# A nanobody against a Clostridioides difficile isochorismatase family protein

How do you hold on to a surface where lysines and acidic residues sit beside hydrophobic side chains, many of them on loops? Covering the oily parts pays, but every charge buried along the way needs a partner to replace its water. That is the problem our nanobody faces on an isochorismatase family protein from Clostridioides difficile.

Here is the target, which may be one domain of the protein: MSIALILIDIQNDYFKNGKCELFQSEETAENAKKILLFFRKNNLPVIHIQHISTDKTASFFLPNTHGSEINKIVFPLDNEEIIIKHTPDSFFETDLQSILEKKILLI

And here is the starting nanobody: QVKLEESGGGLVQAGGSLRLSCAASGSTSSIYFMGWFRQAPGKEREFVADINLRRGTTYYADSVKGRFTIYRDNYKNTVYLQMNSLKPEDTAVYYCNAASRDSPGLYWGQGTQVTVSS

Modelled complex:
Amino acid sequence: MSIALILIDIQNDYFKNGKCELFQSEETAENAKKILLFFRKNNLPVIHIQHISTDKTASFFLPNTHGSEINKIVFPLDNEEIIIKHTPDSFFETDLQSILEKKILLI
Amino acid sequence: QVKLEESGGGLVQAGGSLRLSCAASGSTSSIYFMGWFRQAPGKEREFVADINLRRGTTYYADSVKGRFTIYRDNYKNTVYLQMNSLKPEDTAVYYCNAASRDSPGLYWGQGTQVTVSS
């Protein structure tokens, strides 16, 4: 049995000066980074979920913008998987279901 | 374990240029992003520019696009902010920051004052 870390939608539009800033986004990212550092140190799997909106009426997470980039606090390493989703909710067709069937999700 | 030192700030007339430098020391091999924020008196800290040190990708706030350029030296230990066509609104303390694989938080410099007179 293995444990994986999944980081979901930790992207710049949710941060200071972003188009949809969330409450305490920087503090939340720093706390997530503490867990991320533990997984990296122990060579445990890390998966990043990145939302990229394909809806032309969307106001944030737009393609090819700073807002849709994963925040630098938790920025992925080259050996960490990035799964891109295009819908705001988690139920969507991606490789995530296949990956989760092989790993235990830790949030 | 990372120390950031800004330099290059000063007084300049509107329309002029300055180049800020941020030198990183310490555990610099772990740094993967460097950037600049600024804070004017009585205002909140504001994003200015970032550079991804591995990919070379640069990002800018809308208020500085086309006027400011962030870039790094070949050793990746120093980043620069070239500021052209400066406006009085650019007057602020400019802070360098860095993201490192060895720390949960960002490293911040002490700041360098930029003052743009009309």

Residues are numbered sequentially along each chain, without an antibody numbering scheme. All structures and binding outcomes are computed estimates, and none has been measured. Each trial alters the best design so far, which we call the template.

## 1. Arg55Ser, Asp102Glu and Leu106Tyr

Should we make Arg55Ser, Asp102Glu and Leu106Tyr, recognition of the target is predicted to deteriorate sharply. In the template, Arg55 has no steady partner, Asp102 grazes the target's Leu37, and Leu106 in CDR3 rests against its Lys72 and Ile73. The variant cannot be placed reliably. Tyrosine may crowd that last spot, but any of the three could be responsible.

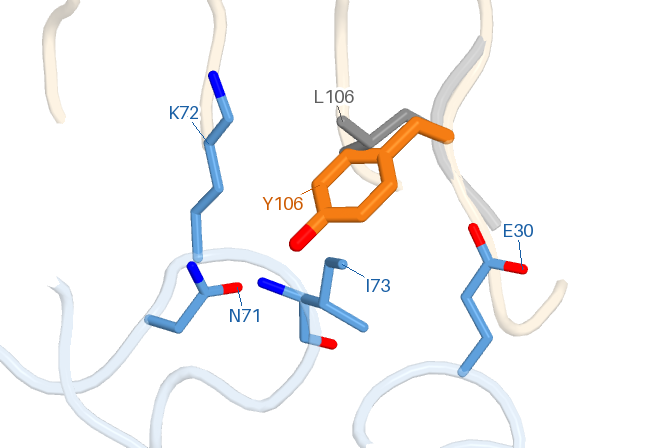
Leu106Tyr, overlaid on the template's pose, with the old side chain in gray, the new one in orange, and target residues Glu30, Asn71, Lys72 and Ile73 in blue. Each close-up shows one of several predicted models, with close polar atoms joined by dashes; the text goes by what most predictions agree on, which may be fewer bonds.

## 2. Phe33Met, Asp50Thr and Ser100Pro

We evaluate Phe33Met, Asp50Thr and Ser100Pro together, and the predicted effect on binding is strongly unfavorable. Phe33 in CDR1 lies against the target's Lys72 and Phe75, Asp50 in CDR2 forms a salt bridge with that lysine, and the backbone of Ser100 hydrogen-bonds to the target's Lys33. Threonine cannot supply the charge, one possible reason why no dependable complex emerges.

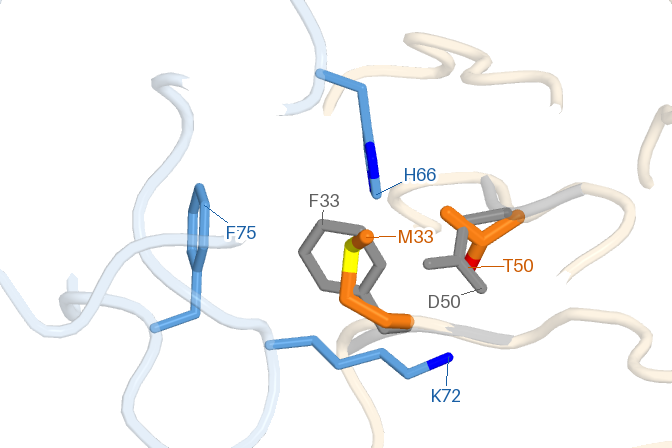
Phe33Met and Asp50Thr, overlaid on the template's pose, near target His66, Lys72 and Phe75.

## 3. Tyr32Thr, Arg55Asn and Gly105Asp

After Tyr32Thr, Arg55Asn and Gly105Asp, the modelled interface is plausibly far less stable. Arg55 and Gly105 contribute little contact, but Tyr32 is busy: it hydrogen-bonds to the target's Lys33 and to the backbone of Lys72 and Ile73, while leaning on Lys72 and Phe75. Threonine probably lacks the reach, though the variant's position is too uncertain to tell.

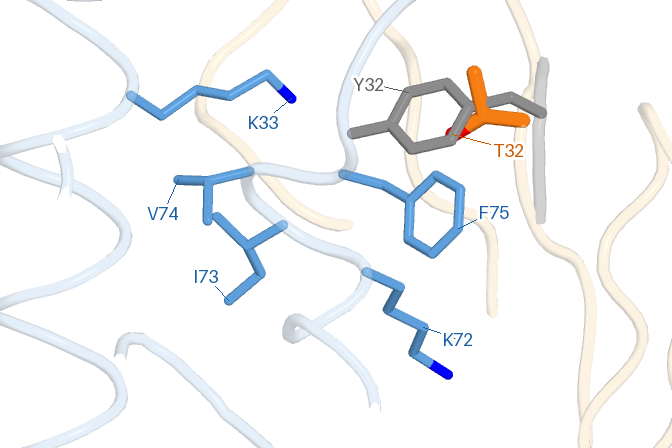
Tyr32Thr, overlaid on the template's pose, among target Lys33, Lys72, Ile73, Val74 and Phe75.

## 4. Ser100Tyr

Next comes Ser100Tyr, and the predicted verdict is a severely impaired binder. Ser100 meets the target's Lys33 through its backbone, which tyrosine shares, yet the variant finds no convincing placement. The contacts do not explain this; perhaps the large ring disturbs the shape of CDR3.

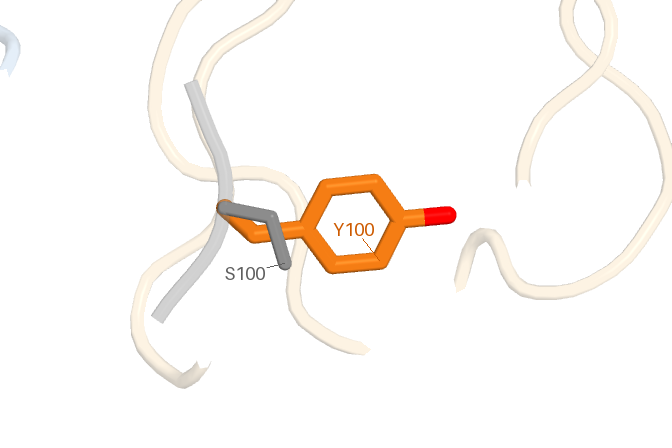
Ser100Tyr, with no target residue near enough to be drawn.

## 5. Tyr32Phe, Phe33Tyr and Tyr59Met

Once Tyr32Phe, Phe33Tyr and Tyr59Met are in the sequence, affinity is expected to be much lower. We remove a hydroxyl from a hydrogen-bonding residue, add one beside the target's Lys72 and Phe75, and take away the ring that covers its His66 and Glu69. With no trustworthy model of the complex, we cannot separate these effects.

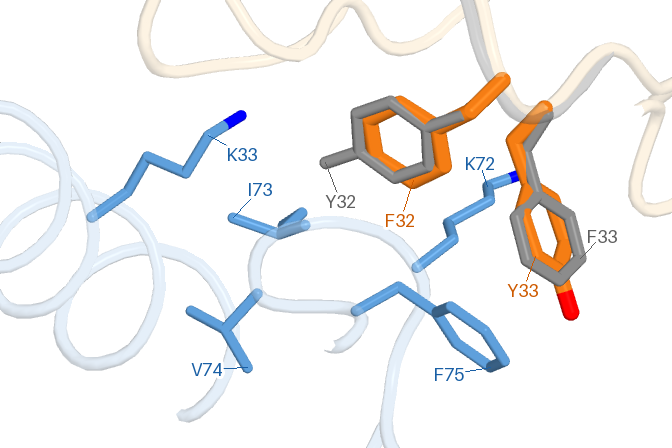
Tyr32Phe and Phe33Tyr, overlaid on the template's pose, near target Lys33, Lys72, Ile73 and Phe75.

## 6. Asn97Glu

For Asn97Glu, predicted binding is far lower. Asn97 hydrogen-bonds to the target's Lys72, so a glutamate looks tempting, yet the variant has no reliable binding mode. That lysine already pairs with the binder's Asp50, and a second, longer acid may be hard to accommodate.

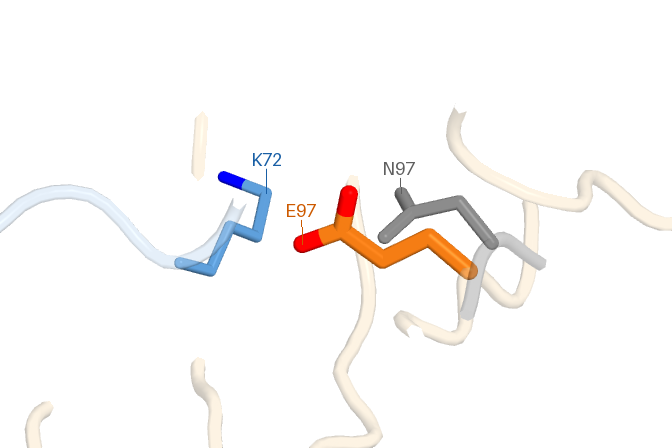
Asn97Glu beside target Lys72.

## 7. Phe33Ile

Should Phe33Ile be made, recognition is expected to deteriorate badly. The flat ring against the target's Lys72 and Phe75 gives way to a chain that branches close to the backbone, and the model no longer settles on a complex. Hydrophobicity alone seems insufficient here.

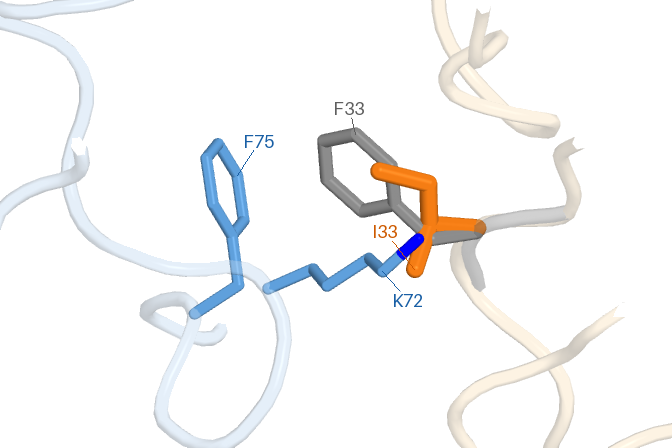
Phe33Ile, overlaid on the template's pose, beside target Lys72 and Phe75.

## 8. Phe33Leu

We evaluate Phe33Leu, and the computed call is strongly unfavorable. Leucine branches one carbon farther out, but again the placement is unresolved. In this template, both branched chains appear to fit poorly against the target's Lys72 and Phe75.

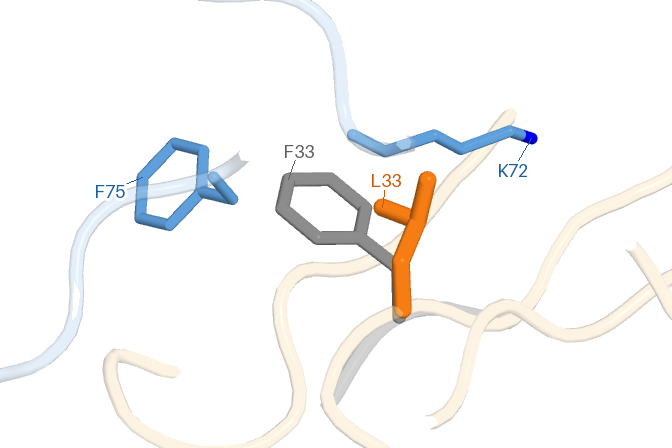
Phe33Leu, overlaid on the template's pose, next to target Lys72 and Phe75.

## 9. Arg101Phe and Pro104Ile

After Arg101Phe and Pro104Ile, the modelled interface is plausibly more stable. Phe101 keeps the arginine's contact with the target's Leu77. Pro104 lay against the target's Lys33 and Lys34, whereas Ile104 meets Glu30 and Lys34. The carbon stems of these charged helix residues can suit a hydrophobic neighbor, although this trial cannot divide the credit. Both substitutions enter the template.

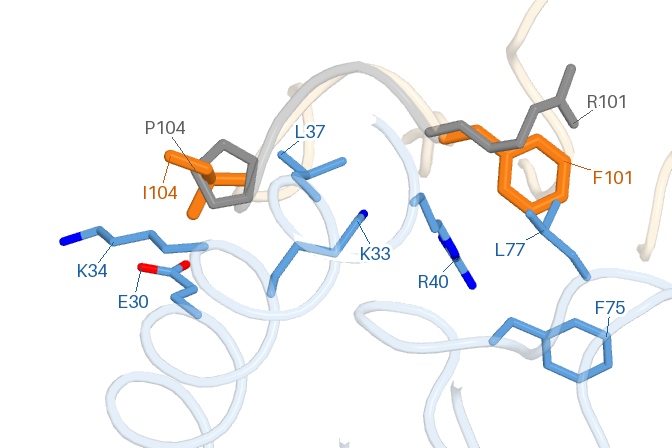
Pro104Ile and Arg101Phe, with target Glu30, Lys33, Lys34, Leu37, Arg40 and Leu77.

## 10. Phe33Gly, Tyr59Asp and Gly105Glu

Now take Phe33Gly, Tyr59Asp and Gly105Glu: the predicted verdict is an improved binder. Gly33 only brushes the target's Lys72 and Phe75, but the binder's Asp50 and Asn52 now reach Phe75, and Tyr32 reaches Leu77. Removing the ring may let the surfaces settle differently. Asp59 keeps the tyrosine's contacts with the target's His66 and Glu69 and adds a hydrogen bond to His66.

There are apparent costs. Asp59 and Glu105 sit near like charges, the target's Glu69 and Glu30 respectively. Tyr32 loses its hydrogen bond to the backbone of target Lys72, and Phe47 its backbone bond to target Asn17. We carry all three substitutions forward without knowing which helps.

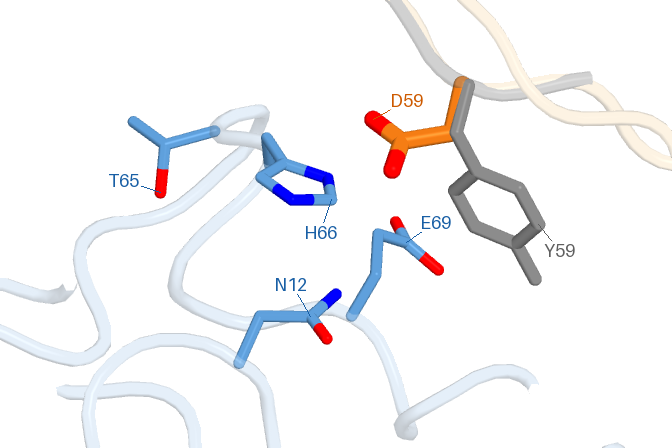
Tyr59Asp, with the old binder overlaid on the new pose, near target Asn12, Thr65, His66 and Glu69.

## 11. Arg54Ser

Once Arg54Ser is in the sequence, affinity is predicted to be higher. Like the arginine, this CDR2 serine touches the target's Leu77, and it adds a hydrogen bond to the backbone of Asp78. A short polar residue seems well suited to approaching the loop's main chain. Ser54 joins the template.

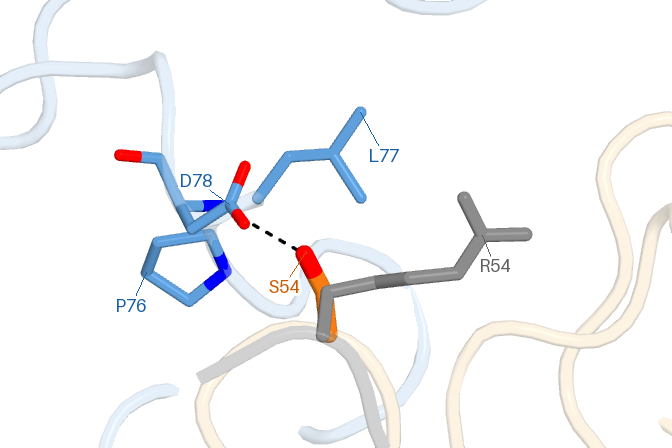
Arg54Ser beside target Pro76, Leu77 and Asp78.

## 12. Asn97Thr, Phe101Leu and Ser103Ala

For Asn97Thr, Phe101Leu and Ser103Ala, computed binding is much lower. Thr97 still hydrogen-bonds to the target's Lys72, and Ala103 keeps the backbone bond to its Lys33. Phe101, which by now lies against the target's Leu37, Arg40 and Leu77, becomes a leucine that just skims Leu37 and Arg40. That is the visible change, but it need not be the cause.

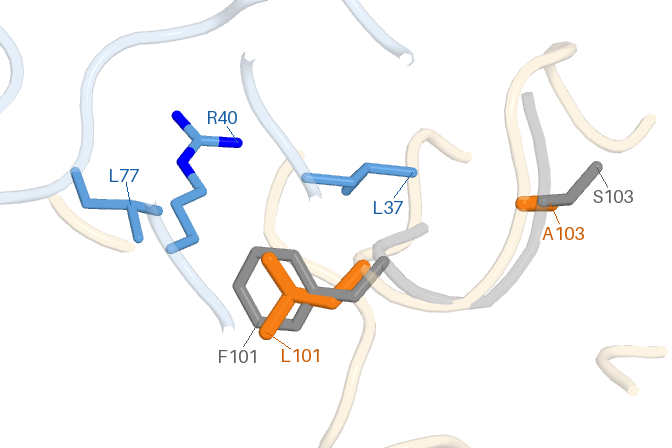
Phe101Leu and Ser103Ala, with target Leu37, Arg40 and Leu77.

## 13. Asn52Thr, Ser54Arg and Ile104Pro

Should we make Asn52Thr, Ser54Arg and Ile104Pro, recognition is predicted to deteriorate steeply. We undo two accepted substitutions and also alter Asn52, which touches the target's Phe75 and hydrogen-bonds to the backbone of Pro76. No credible placement remains, perhaps because CDR2 and CDR3 are disturbed together.

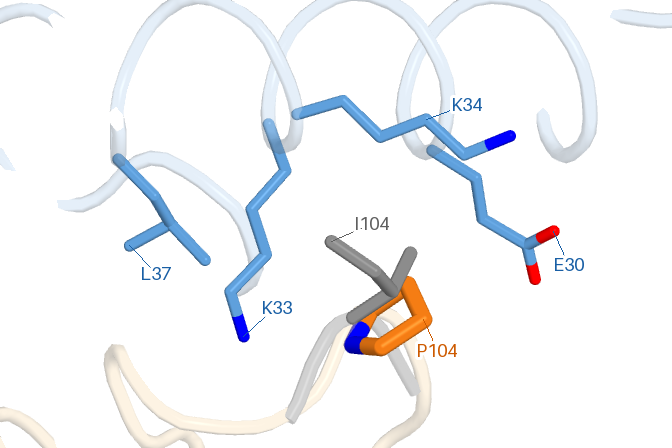
Ile104Pro, overlaid on the template's pose, near target Glu30, Lys33, Lys34 and Leu37.

## 14. Ile104Pro

We evaluate Ile104Pro alone, and the predicted effect on binding is unfavorable. In this template, Ile104 covers the target's Glu30, Lys33 and Lys34 and makes a backbone hydrogen bond to Lys33. Proline retains only the contact with Lys34. Its ring restricts the backbone and offers less reach, which probably explains the loss and suggests that isoleucine contributed in trial 9.

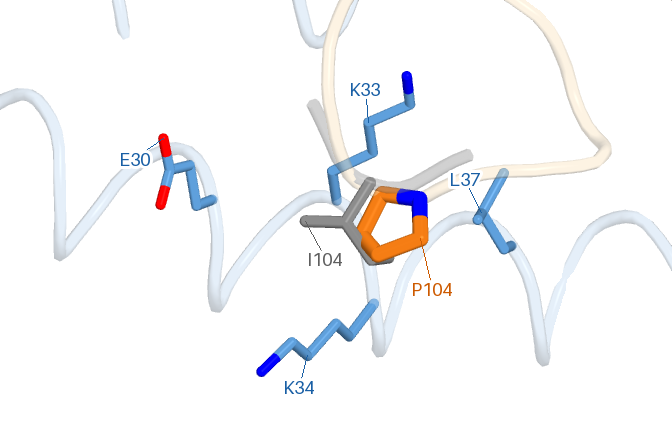
Ile104Pro against target Glu30, Lys33, Lys34 and Leu37.

## 15. Phe101Gly

After Phe101Gly, the modelled interface is plausibly more stable. The ring's contacts with the target's Leu37, Arg40 and Leu77 shrink to a glancing touch on Leu37, so contacts do not explain the gain. Glycine may allow CDR3 a more comfortable conformation. It also warns us against blaming trial 12 on lost contact at this position. Gly101 goes into the template.

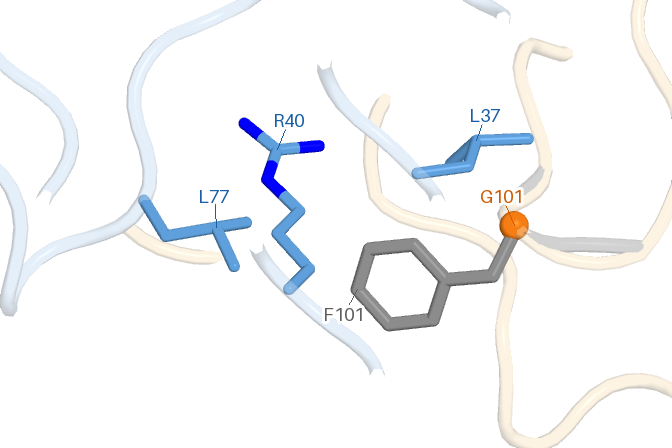
Phe101Gly near target Leu37, Arg40 and Leu77.

## 16. Asn52Glu, Ser54Lys and Ala99Tyr

Next come Asn52Glu, Ser54Lys and Ala99Tyr, and the predicted verdict is a greatly impaired binder. Long charged chains replace the short residues that bond to the target's backbone at Pro76 and Asp78, and a ring replaces the methyl against its Lys72. Crowding is a reasonable guess, but the complex is too uncertain to locate it.

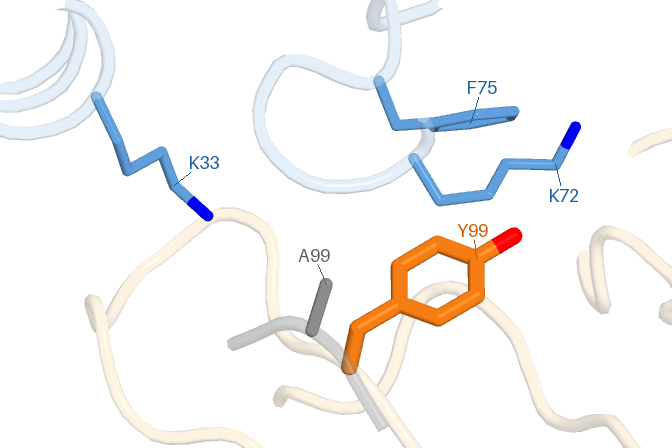
Ala99Tyr near target Lys33, Lys72 and Phe75.

## 17. Ser100Pro

Once Ser100Pro is in the sequence, affinity is expected to be far lower. Proline keeps the backbone hydrogen bond to the target's Lys33, and the damage appears elsewhere. The binder's Tyr32 loses its hydrogen bond and packing with Lys33, along with its bond to the backbone of target Ile73. As with tyrosine here, we may be seeing a change in loop shape, this time passed on to CDR1.

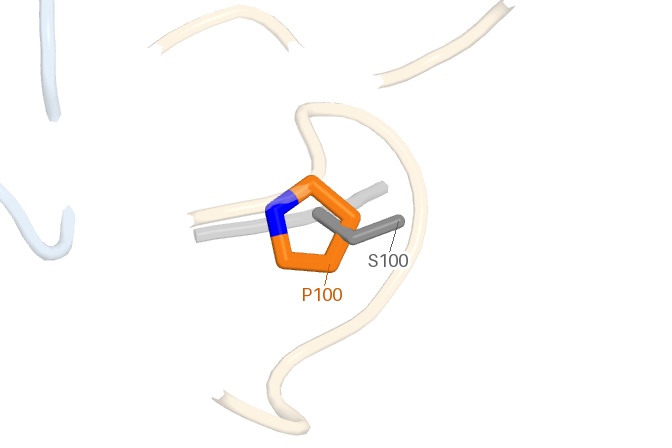
Ser100Pro, with no target residue close enough to appear.

## 18. Ser54Asp, Gly101Ser and Leu106Lys

For Ser54Asp, Gly101Ser and Leu106Lys, predicted binding is much lower. Aspartate brings negative charge near the target's Asp78, serine removes glycine's backbone freedom, and lysine puts a charge where leucine touches the target's Ile73. Each could hurt, and without a reliable placement we cannot choose among them.

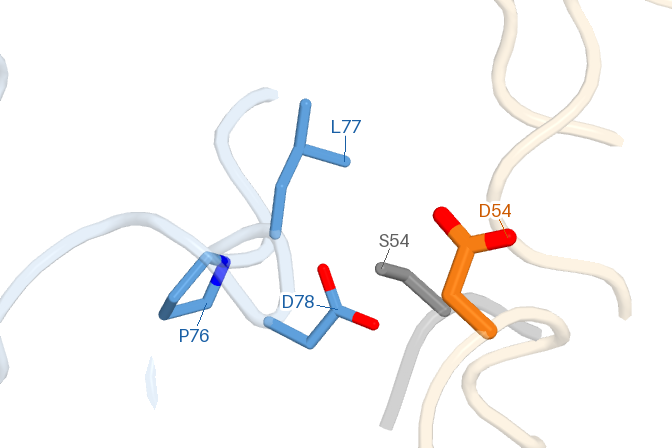
Ser54Asp, overlaid on the template's pose, beside target Pro76, Leu77 and Asp78.

## What this target asks of a binder

The best design is the template from trial 15, carrying Phe33Gly, Arg54Ser, Tyr59Asp, Arg101Gly, Pro104Ile and Gly105Glu. Its modelled interface is confident, and its predicted binding is far better than at the start.

Here is its sequence: QVKLEESGGGLVQAGGSLRLSCAASGSTSSIYGMGWFRQAPGKEREFVADINLSRGTTDYADSVKGRFTIYRDNYKNTVYLQMNSLKPEDTAVYYCNAASGDSIELYWGQGTQVTVSS

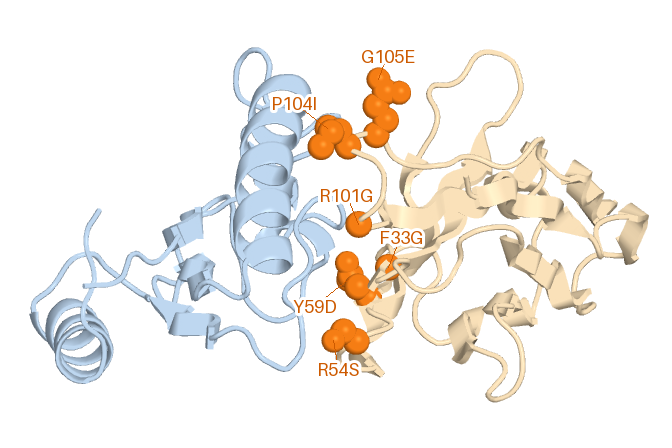
The final complex, with the target in pale blue, the binder in pale orange, and side chains that differ from the start as orange spheres.

The predictions favor a binder built around the target's Lys33 and the loop from Lys72 to Asp78. Tyr32 bridges them with its ring and hydrogen bonds, while acidic Asp50, neutral Asn97 and small Ala99 surround target Lys72. Short polar residues at binder positions 52 and 54 bond to the loop's backbone, and Arg55, initially without a steady partner, now bonds to the backbone of target Leu77 and Glu80. At the edge, the binder's Glu44 pairs with target Lys16.

In CDR3, the predictions favor serine at 100, glycine at 101 and hydrophobic isoleucine at 104, with the backbone presented to target Lys33 and Leu106 against target Ile73. Gly33, Asp59 and Glu105 are supported only as a group.

They disfavor isoleucine or leucine replacing the starting Phe33, arginine at 54, glutamate at 97, tyrosine or proline at 100, and proline at 104. On this surface, the models suggest that room for the loops to fit can matter more than added side-chain contact.